Client: How does a nanobody grip a patch of prolines, aromatic rings and short strands, largely set among loops? That is the problem with this cupin domain-containing protein from Pseudomonadota.

Target: MKALTMRFDANDCLHLGADLSVSRGSNASPFHGFAGFTFTPVSMAGDAPHGGEMHPDGDEILYVVAGRIAVTLELDEVQTIEVGPGQGLIVPRGVWHKVHVLAPAEMVTLSPGPKLEFRAPR

Starting nanobody: QVQLVESGGGLVQAGGSLRLSCAASGFSSGPIMSAWYRQAPGKEREWVAAIFAPGDTTRYADSVKGRFTISRDNAKNTVYLQMNSLKPEDTAVYYCNVWGYDRSGTPTNYWGQGTQVTVSA

A model of the two together, with the target as the first chain:
């Protein structure tokens, strides 16, 4: 098998399979339903309208390249953690959280699948 | 340009049914969340129903559970709200709300202009 390389950009997402392979994911669904990890570049100018999100299948990494966010996590006690450029946050499996945009952000997420749950808008 | 076009509102007697449609265009990928809100005269706008990608998970306000059904046709890029067993208190302007990626890949929140639903006793 020949090794293949490809450039990707902010419009792409990547699937990381259990066999450690990396492939381009589909842009037809922003959450993809993939049983593995999905690497996604994200631009956020403002807060999402939903009431929060949770990944039951694994831990999530959020990493900020530019801008600033605050993440409210429903741990044993509710915590709000700011994340700025060059910083990241591990969101544990099963933890409900909401991202608040403090300054328009460019970030990368590494999200476990296949499930992603949302709370109703408020 | 992203556009949301609502249709299906009107006047109906209590106990009747209506189906609202929200046709979306201009997105680079499927929406992350699609929702219906409503606003009755003299009241604040309230959320009614939402459908999320992936898996088409649905959520409903308590006041409409069992009577309203949100659904999506991805091929037509259209979201529906089937409203059954309508009551006078369902009278409101119904707004379509979509959160999804624009052409630049940025998730953005869009609103329709609304469609009137009037339920007579």
């Amino acid at each position: 098998m020949k090794a293949l390389t490809m450039r990707f950009d902010a419009n792409d997402c990547l699937h990381l399979g259990a066999d450690l392979s990396v492939s381009r994911g589909s842009n037809a669904s922003p959450f993809h339903g993939f049983a593995g990890f999905t690497f996604t570049p994200v631009s956020m100018a403002g807060d999402a309208p939903h009431g929060g999100e949770m990944h039951p299948d694994g831990d999530e990494i959020l990493y900020v390249v530019a801008g600033r966010i605050a993440v409210t996590l429903e741990l044993d006690e509710v915590q709000t953690i700011e994340v700025g450029p060059g910083q990241g946050l591990i969101v544990p499996r099963g933890v409900w959280h909401k991202v608040h945009v403090l300054a328009p952000a460019e970030m990368v997420t590494l999200s476990p699948g296949p499930k992603l749950e949302f709370r109703a808008p408020r | 340009q992203v556009q949301l076009v609502e249709s299906g509102g009107g006047l109906v007697q209590a106990g009747g049914s209506l189906r609202l449609s929200c046709a979306a265009s201009g997105f680079s990928s499927g929406p992350i969340m699609s929702a219906w809100y409503r606003q009755a005269p003299g009241k604040e706008r309230e959320w009614v129903a939402a459908i999320f990608a992936p898996g088409d998970t649905t959520r409903y306000a308590d006041s409409v559970k069992g009577r309203f059904t949100i659904s999506r046709d991805n091929a037509k890029n259209t979201v529906y709200l089937q409203m059954n067993s309508l009551k006078p208190e369902d009278t409101a302007v119904y707004y379509c709300n979509v959160w999804g990626y624009d052409r630049s890949g940025t998730p953005t929140n869009y609103w329709g202009q609304g469609t009137q639903v009037t339920v007579s006793a």

Consultant: Such a patch offers both nonpolar surface and backbone groups for hydrogen bonding. Every structure and effect here is predicted, and none is measured. Numbering is sequential along each chain, not by an antibody scheme.

Client: Which way does binding move with P31I and Y101E together?

Consultant: Downward, in the prediction. The binder's Pro31, in CDR1, has no lasting contact, while its Tyr101, in CDR3, rests on the target's Pro30. The mutant cannot be placed reliably. Charge may suit that proline poorly, but either change could be responsible.

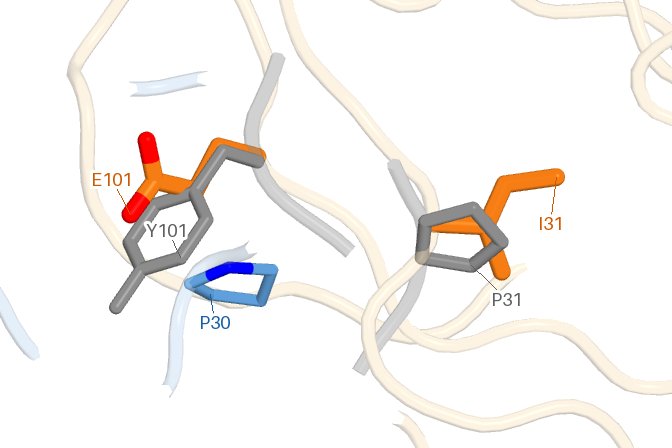
Y101E and P31I overlaid on the earlier pose near the target's Pro30, with old side chains gray, new ones orange and target residues blue. In every panel, a dashed line is a polar contact in that particular model; only those that persist from model to model count as bonds in the text.

Client: G30S with G105H: keep or toss?

Consultant: Keep; predicted binding improves. In CDR1, Ser30 only grazes the target's Ala28, losing glycine's backbone hydrogen bond. In CDR3, Gly105 hardly reaches the target's Asn11, whereas histidine lies against it and hydrogen-bonds to the backbone of Ala10 and Pro41. That suggests a benefit, though neither change is isolated. Both enter the working design.

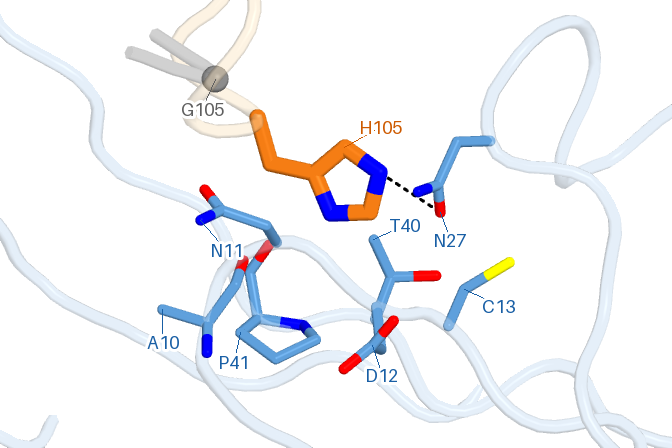
G105H with the target's Ala10, Asn11, Asn27, Thr40 and Pro41.

Client: Does binding rise after Y101F?

Consultant: Yes, it is predicted to rise. Both rings cover the target's Pro30 and Phe31, and the binder's His105 gains contact with the target's Asn27 and Thr40. These nonpolar partners probably favor a ring without a hydroxyl. Phe101 joins the working design.

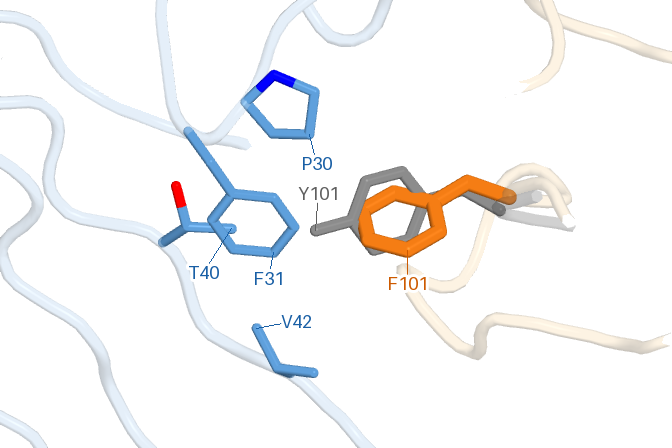
Y101F with the target's Pro30, Phe31, Thr40 and Val42.

Client: Is R103Y worth pursuing?

Consultant: Not for binding, which is computed to stay about the same. Either side chain at this CDR3 position merely brushes the target's Asn11, so its identity probably matters little. Arg103 stays.

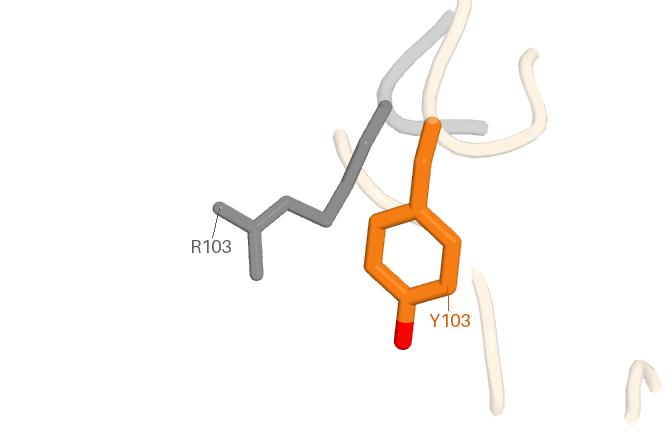
R103Y, with no target residue close enough to draw.

Client: What is the binding outcome of A50D?

Consultant: A large predicted reduction. The binder's Ala50, in CDR2, just touches the target's Pro121, and aspartate leaves no dependable pose. Burying a carboxylate beside proline is plausibly costly, so alanine remains.

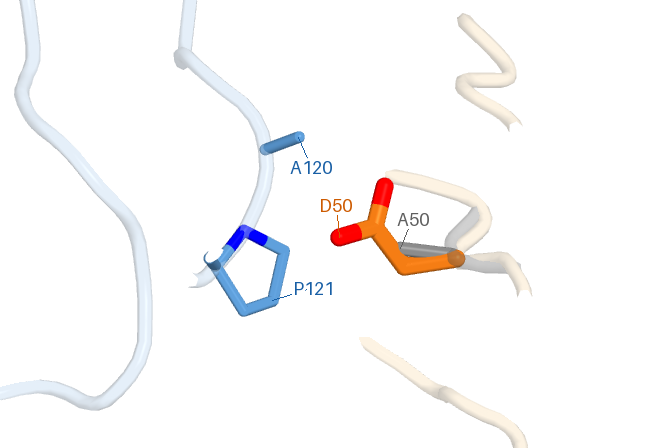
A50D overlaid on the earlier pose beside the target's Ala120 and Pro121.

Client: I need something at least as good as the working design. Does M33L with N109S clear that bar?

Consultant: No, the prediction falls far short. Leu33 in CDR1 retains methionine's contacts with the target's Pro49, His50 and Pro121. Ser109 in CDR3 loses asparagine's faint touch on Pro49, and the binder's His105 loses its hydrogen bond to the target's Asn27. The contacts don't clearly explain so large a drop or single out either change.

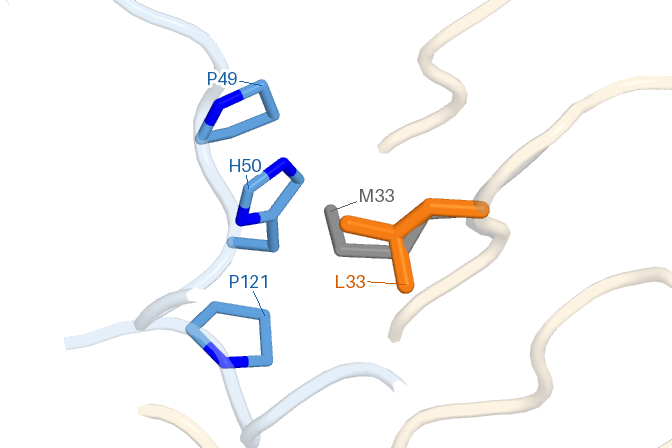
M33L with the target's Pro49, His50 and Pro121.

Client: In which direction do F52I and S104N take binding?

Consultant: Sharply downward, as modelled. Phe52 in CDR2 spans the target's His50, Phe118 and Arg119; isoleucine keeps only Phe118, and the pose shifts. In CDR3, Ser104 skims the target's Ala10 and Asn11, and asparagine only the latter. I suspect the missing ring, but the changes come together.

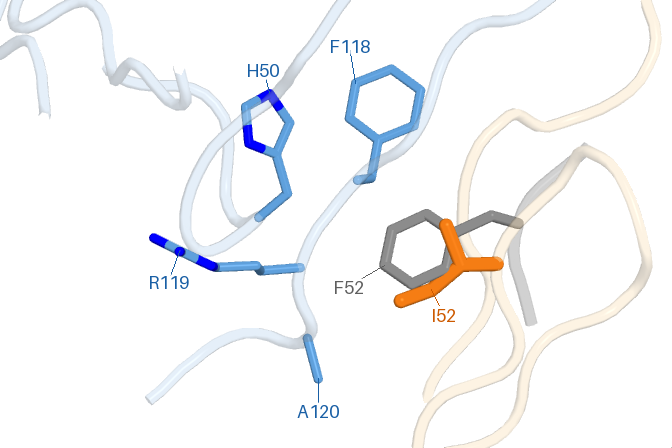
F52I with the target's His50, Phe118, Arg119 and Ala120.

Client: Keep or toss P107L?

Consultant: Keep; computed binding improves. Pro107 in CDR3 scarcely meets the target's Val42 and Ser43. Leucine nestles against the target's Phe31, Val42 and Met44 and forms a backbone hydrogen bond with Ser43. It supplies both nonpolar bulk and the backbone NH that proline lacks, which likely outweighs the contacts lost by the binder's His105. Leu107 enters the working design.

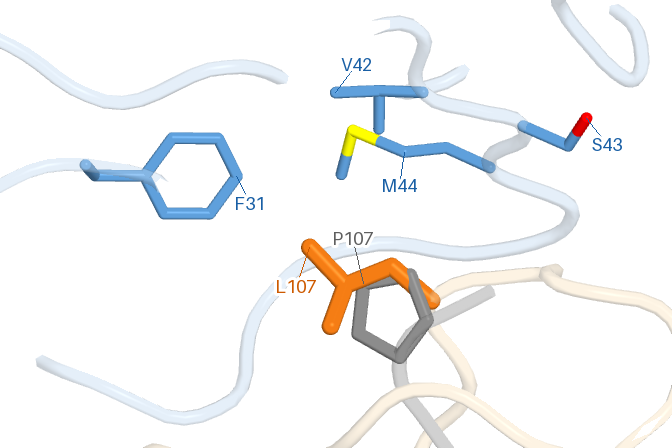
P107L with the target's Phe31, Val42, Ser43 and Met44.

Client: Does binding rise after I32V and A50S?

Consultant: No, it is expected to fall. Ile32 in CDR1 bridges the target's Phe31 and Phe118, but the shorter valine reaches only Phe118. Ser50, like alanine, grazes the target's Pro121, while the binder's Met33 loses the target's His50 and Pro121. Lost reach or added polarity could be the cause.

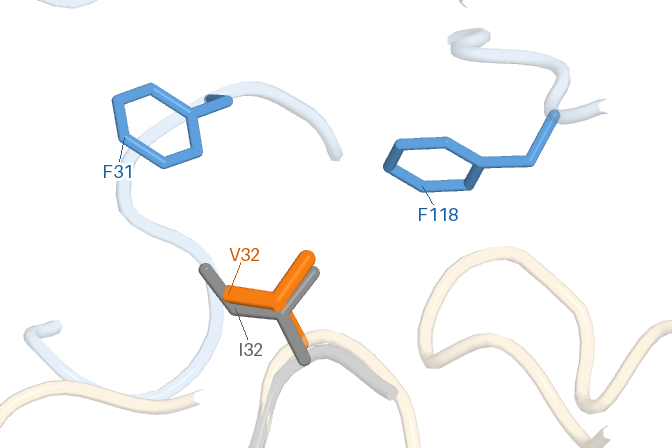
I32V with the target's Phe31 and Phe118.

Client: Is M33V worth pursuing?

Consultant: No, it is predicted to bind far worse. Methionine extends across the target's Pro49, His50 and Pro121, whereas valine holds only Pro49. Considering the leucine mutant too, a long, flexible, unbranched chain may fit best.

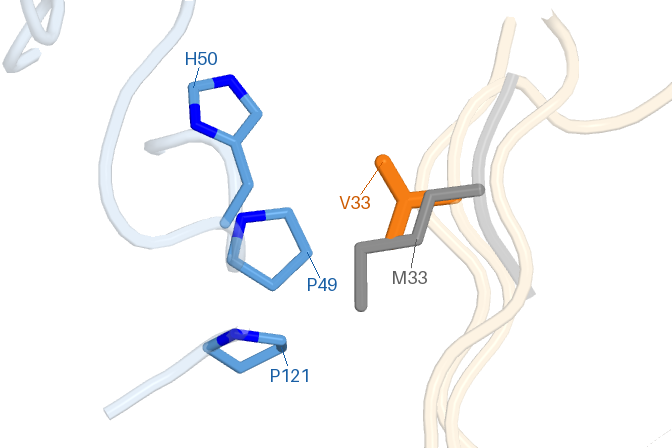
M33V with the target's Pro49, His50 and Pro121.

Client: What does R59W do to binding?

Consultant: The model gives a reduction. Arg59 in CDR2 lies on the target's Ala120, and tryptophan adds Phe118. However, the binder's Ile32 loses both target phenylalanines, and its Met33 loses the target's Pro49. Despite some new contacts, the bulky ring seems to unsettle its neighbors.

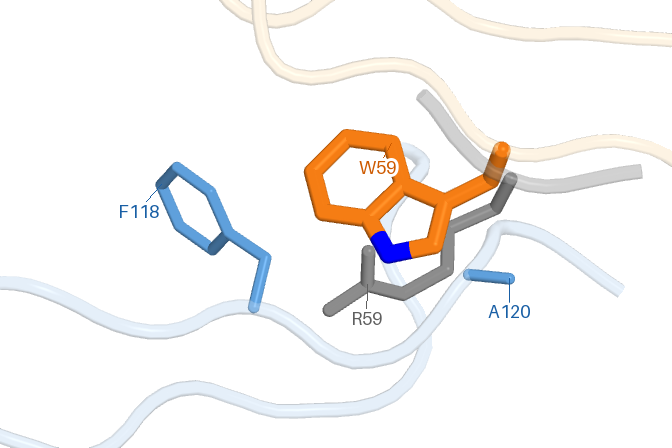
R59W with the target's Phe118 and Ala120.

Client: Does L107W at least match the working design?

Consultant: No, predicted binding falls short. Tryptophan keeps the target's Phe31, Val42 and Met44, along with the Ser43 backbone bond, while contacts elsewhere are both gained and lost. There is no clear explanation, though the ring may be too large.

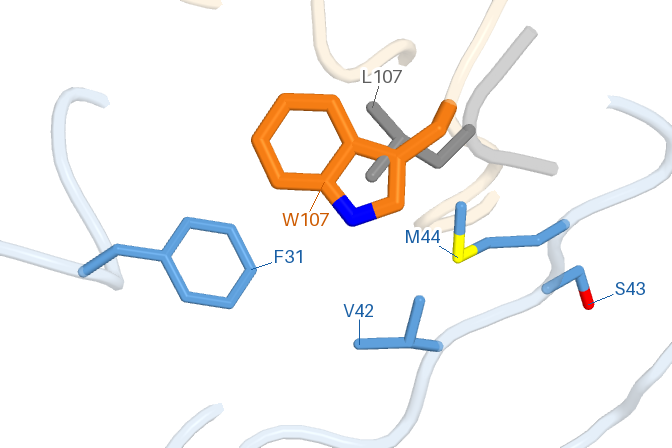
L107W with the target's Phe31, Val42, Ser43 and Met44.

Client: Which way does P54H move binding?

Consultant: Downward, by prediction. Pro54 in CDR2 sits against the target's His32, Leu116 and Phe118. Histidine gains a hydrogen bond to His32 but gives up Phe118, apparently a poor trade. Proline's rigidity may also help the loop.

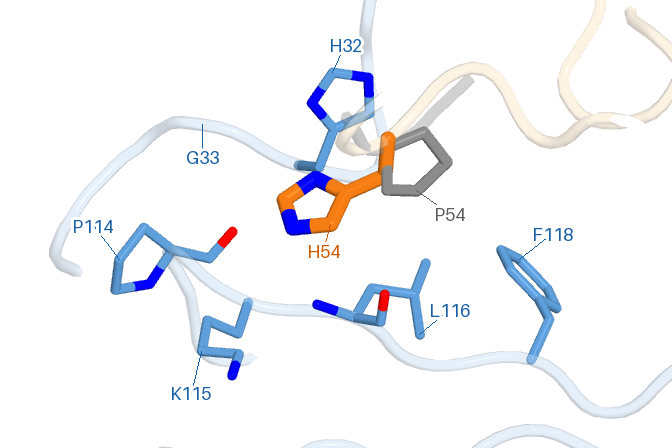
P54H with the target's His32, Leu116 and Phe118.

Client: L107R: keep or toss?

Consultant: Toss; modelled binding worsens greatly. Arginine retains the target's Val42 and Met44 and the Ser43 bond but loses Phe31. The binder's Phe101 also comes off the target's Pro30 and Phe31. Charge probably disrupts this nonpolar cluster, and the backbone bond alone appears insufficient.

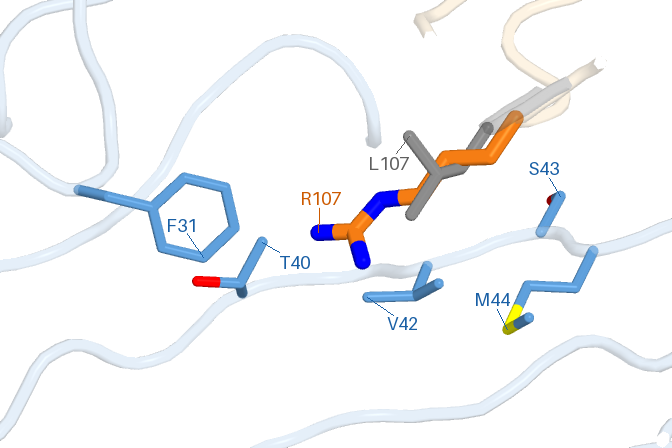
L107R with the target's Phe31, Thr40, Val42, Ser43 and Met44.

Client: Does binding rise after F52H?

Consultant: No, it is predicted to fall steeply. Phenylalanine touches the target's His50 and Phe118, but histidine holds only Phe118. Isoleucine loses His50 too, suggesting that this position needs a ring both broad and nonpolar.

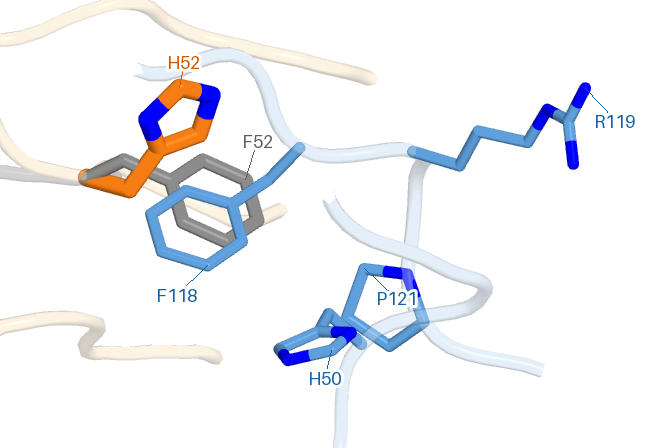
F52H with the target's His50, Phe118, Arg119 and Pro121.

Client: Which design is best overall?

Consultant: The one carrying G30S, Y101F, G105H and P107L. Its predicted binding is far better than that of the starting design, although confidence in the interface is only moderate.

Final nanobody: QVQLVESGGGLVQAGGSLRLSCAASGFSSSPIMSAWYRQAPGKEREWVAAIFAPGDTTRYADSVKGRFTISRDNAKNTVYLQMNSLKPEDTAVYYCNVWGFDRSHTLTNYWGQGTQVTVSA

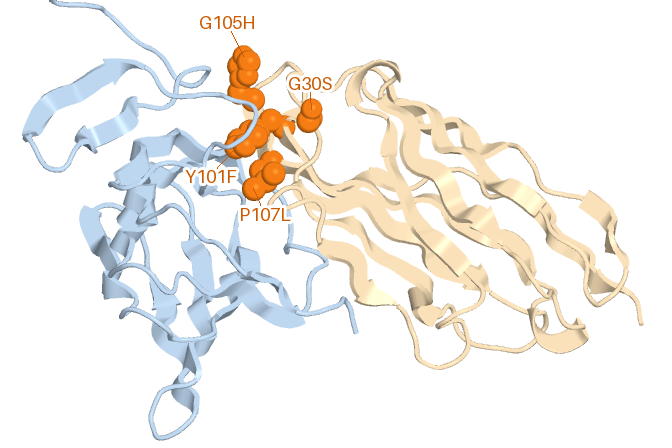
The whole final complex, with the target pale blue, the binder pale orange and side chains that differ from the start as orange spheres.

Client: What does this target want from a binder?

Consultant: The predictions favor close nonpolar packing, supported by a few hydrogen bonds. In CDR3, that means Phe101 on the target's Pro30, Phe31 and Val42, and a medium-sized Leu107 beside it, backbone-bonded to the target's Ser43. The binder's His105 offers a polar ring to the target's Asn11, though its contribution is not isolated.

In CDR1 and CDR2, they favor flexible Met33 across the target's Pro49, His50 and Pro121, and aromatic Phe52 on the target's His50 and Phe118. The binder's compact Pro54, and probably its Ile32, help cover that same Phe118. Its Trp47 and Trp99 also line the interface, but no mutant tests them.

The predictions argue against aspartate at binder position 50, arginine at 107, tryptophan at 59 or 107, histidine at 52 or 54, and shortening 33. An added contact or hydrogen bond seems a poor bargain when it disturbs the packing around the target's phenylalanines.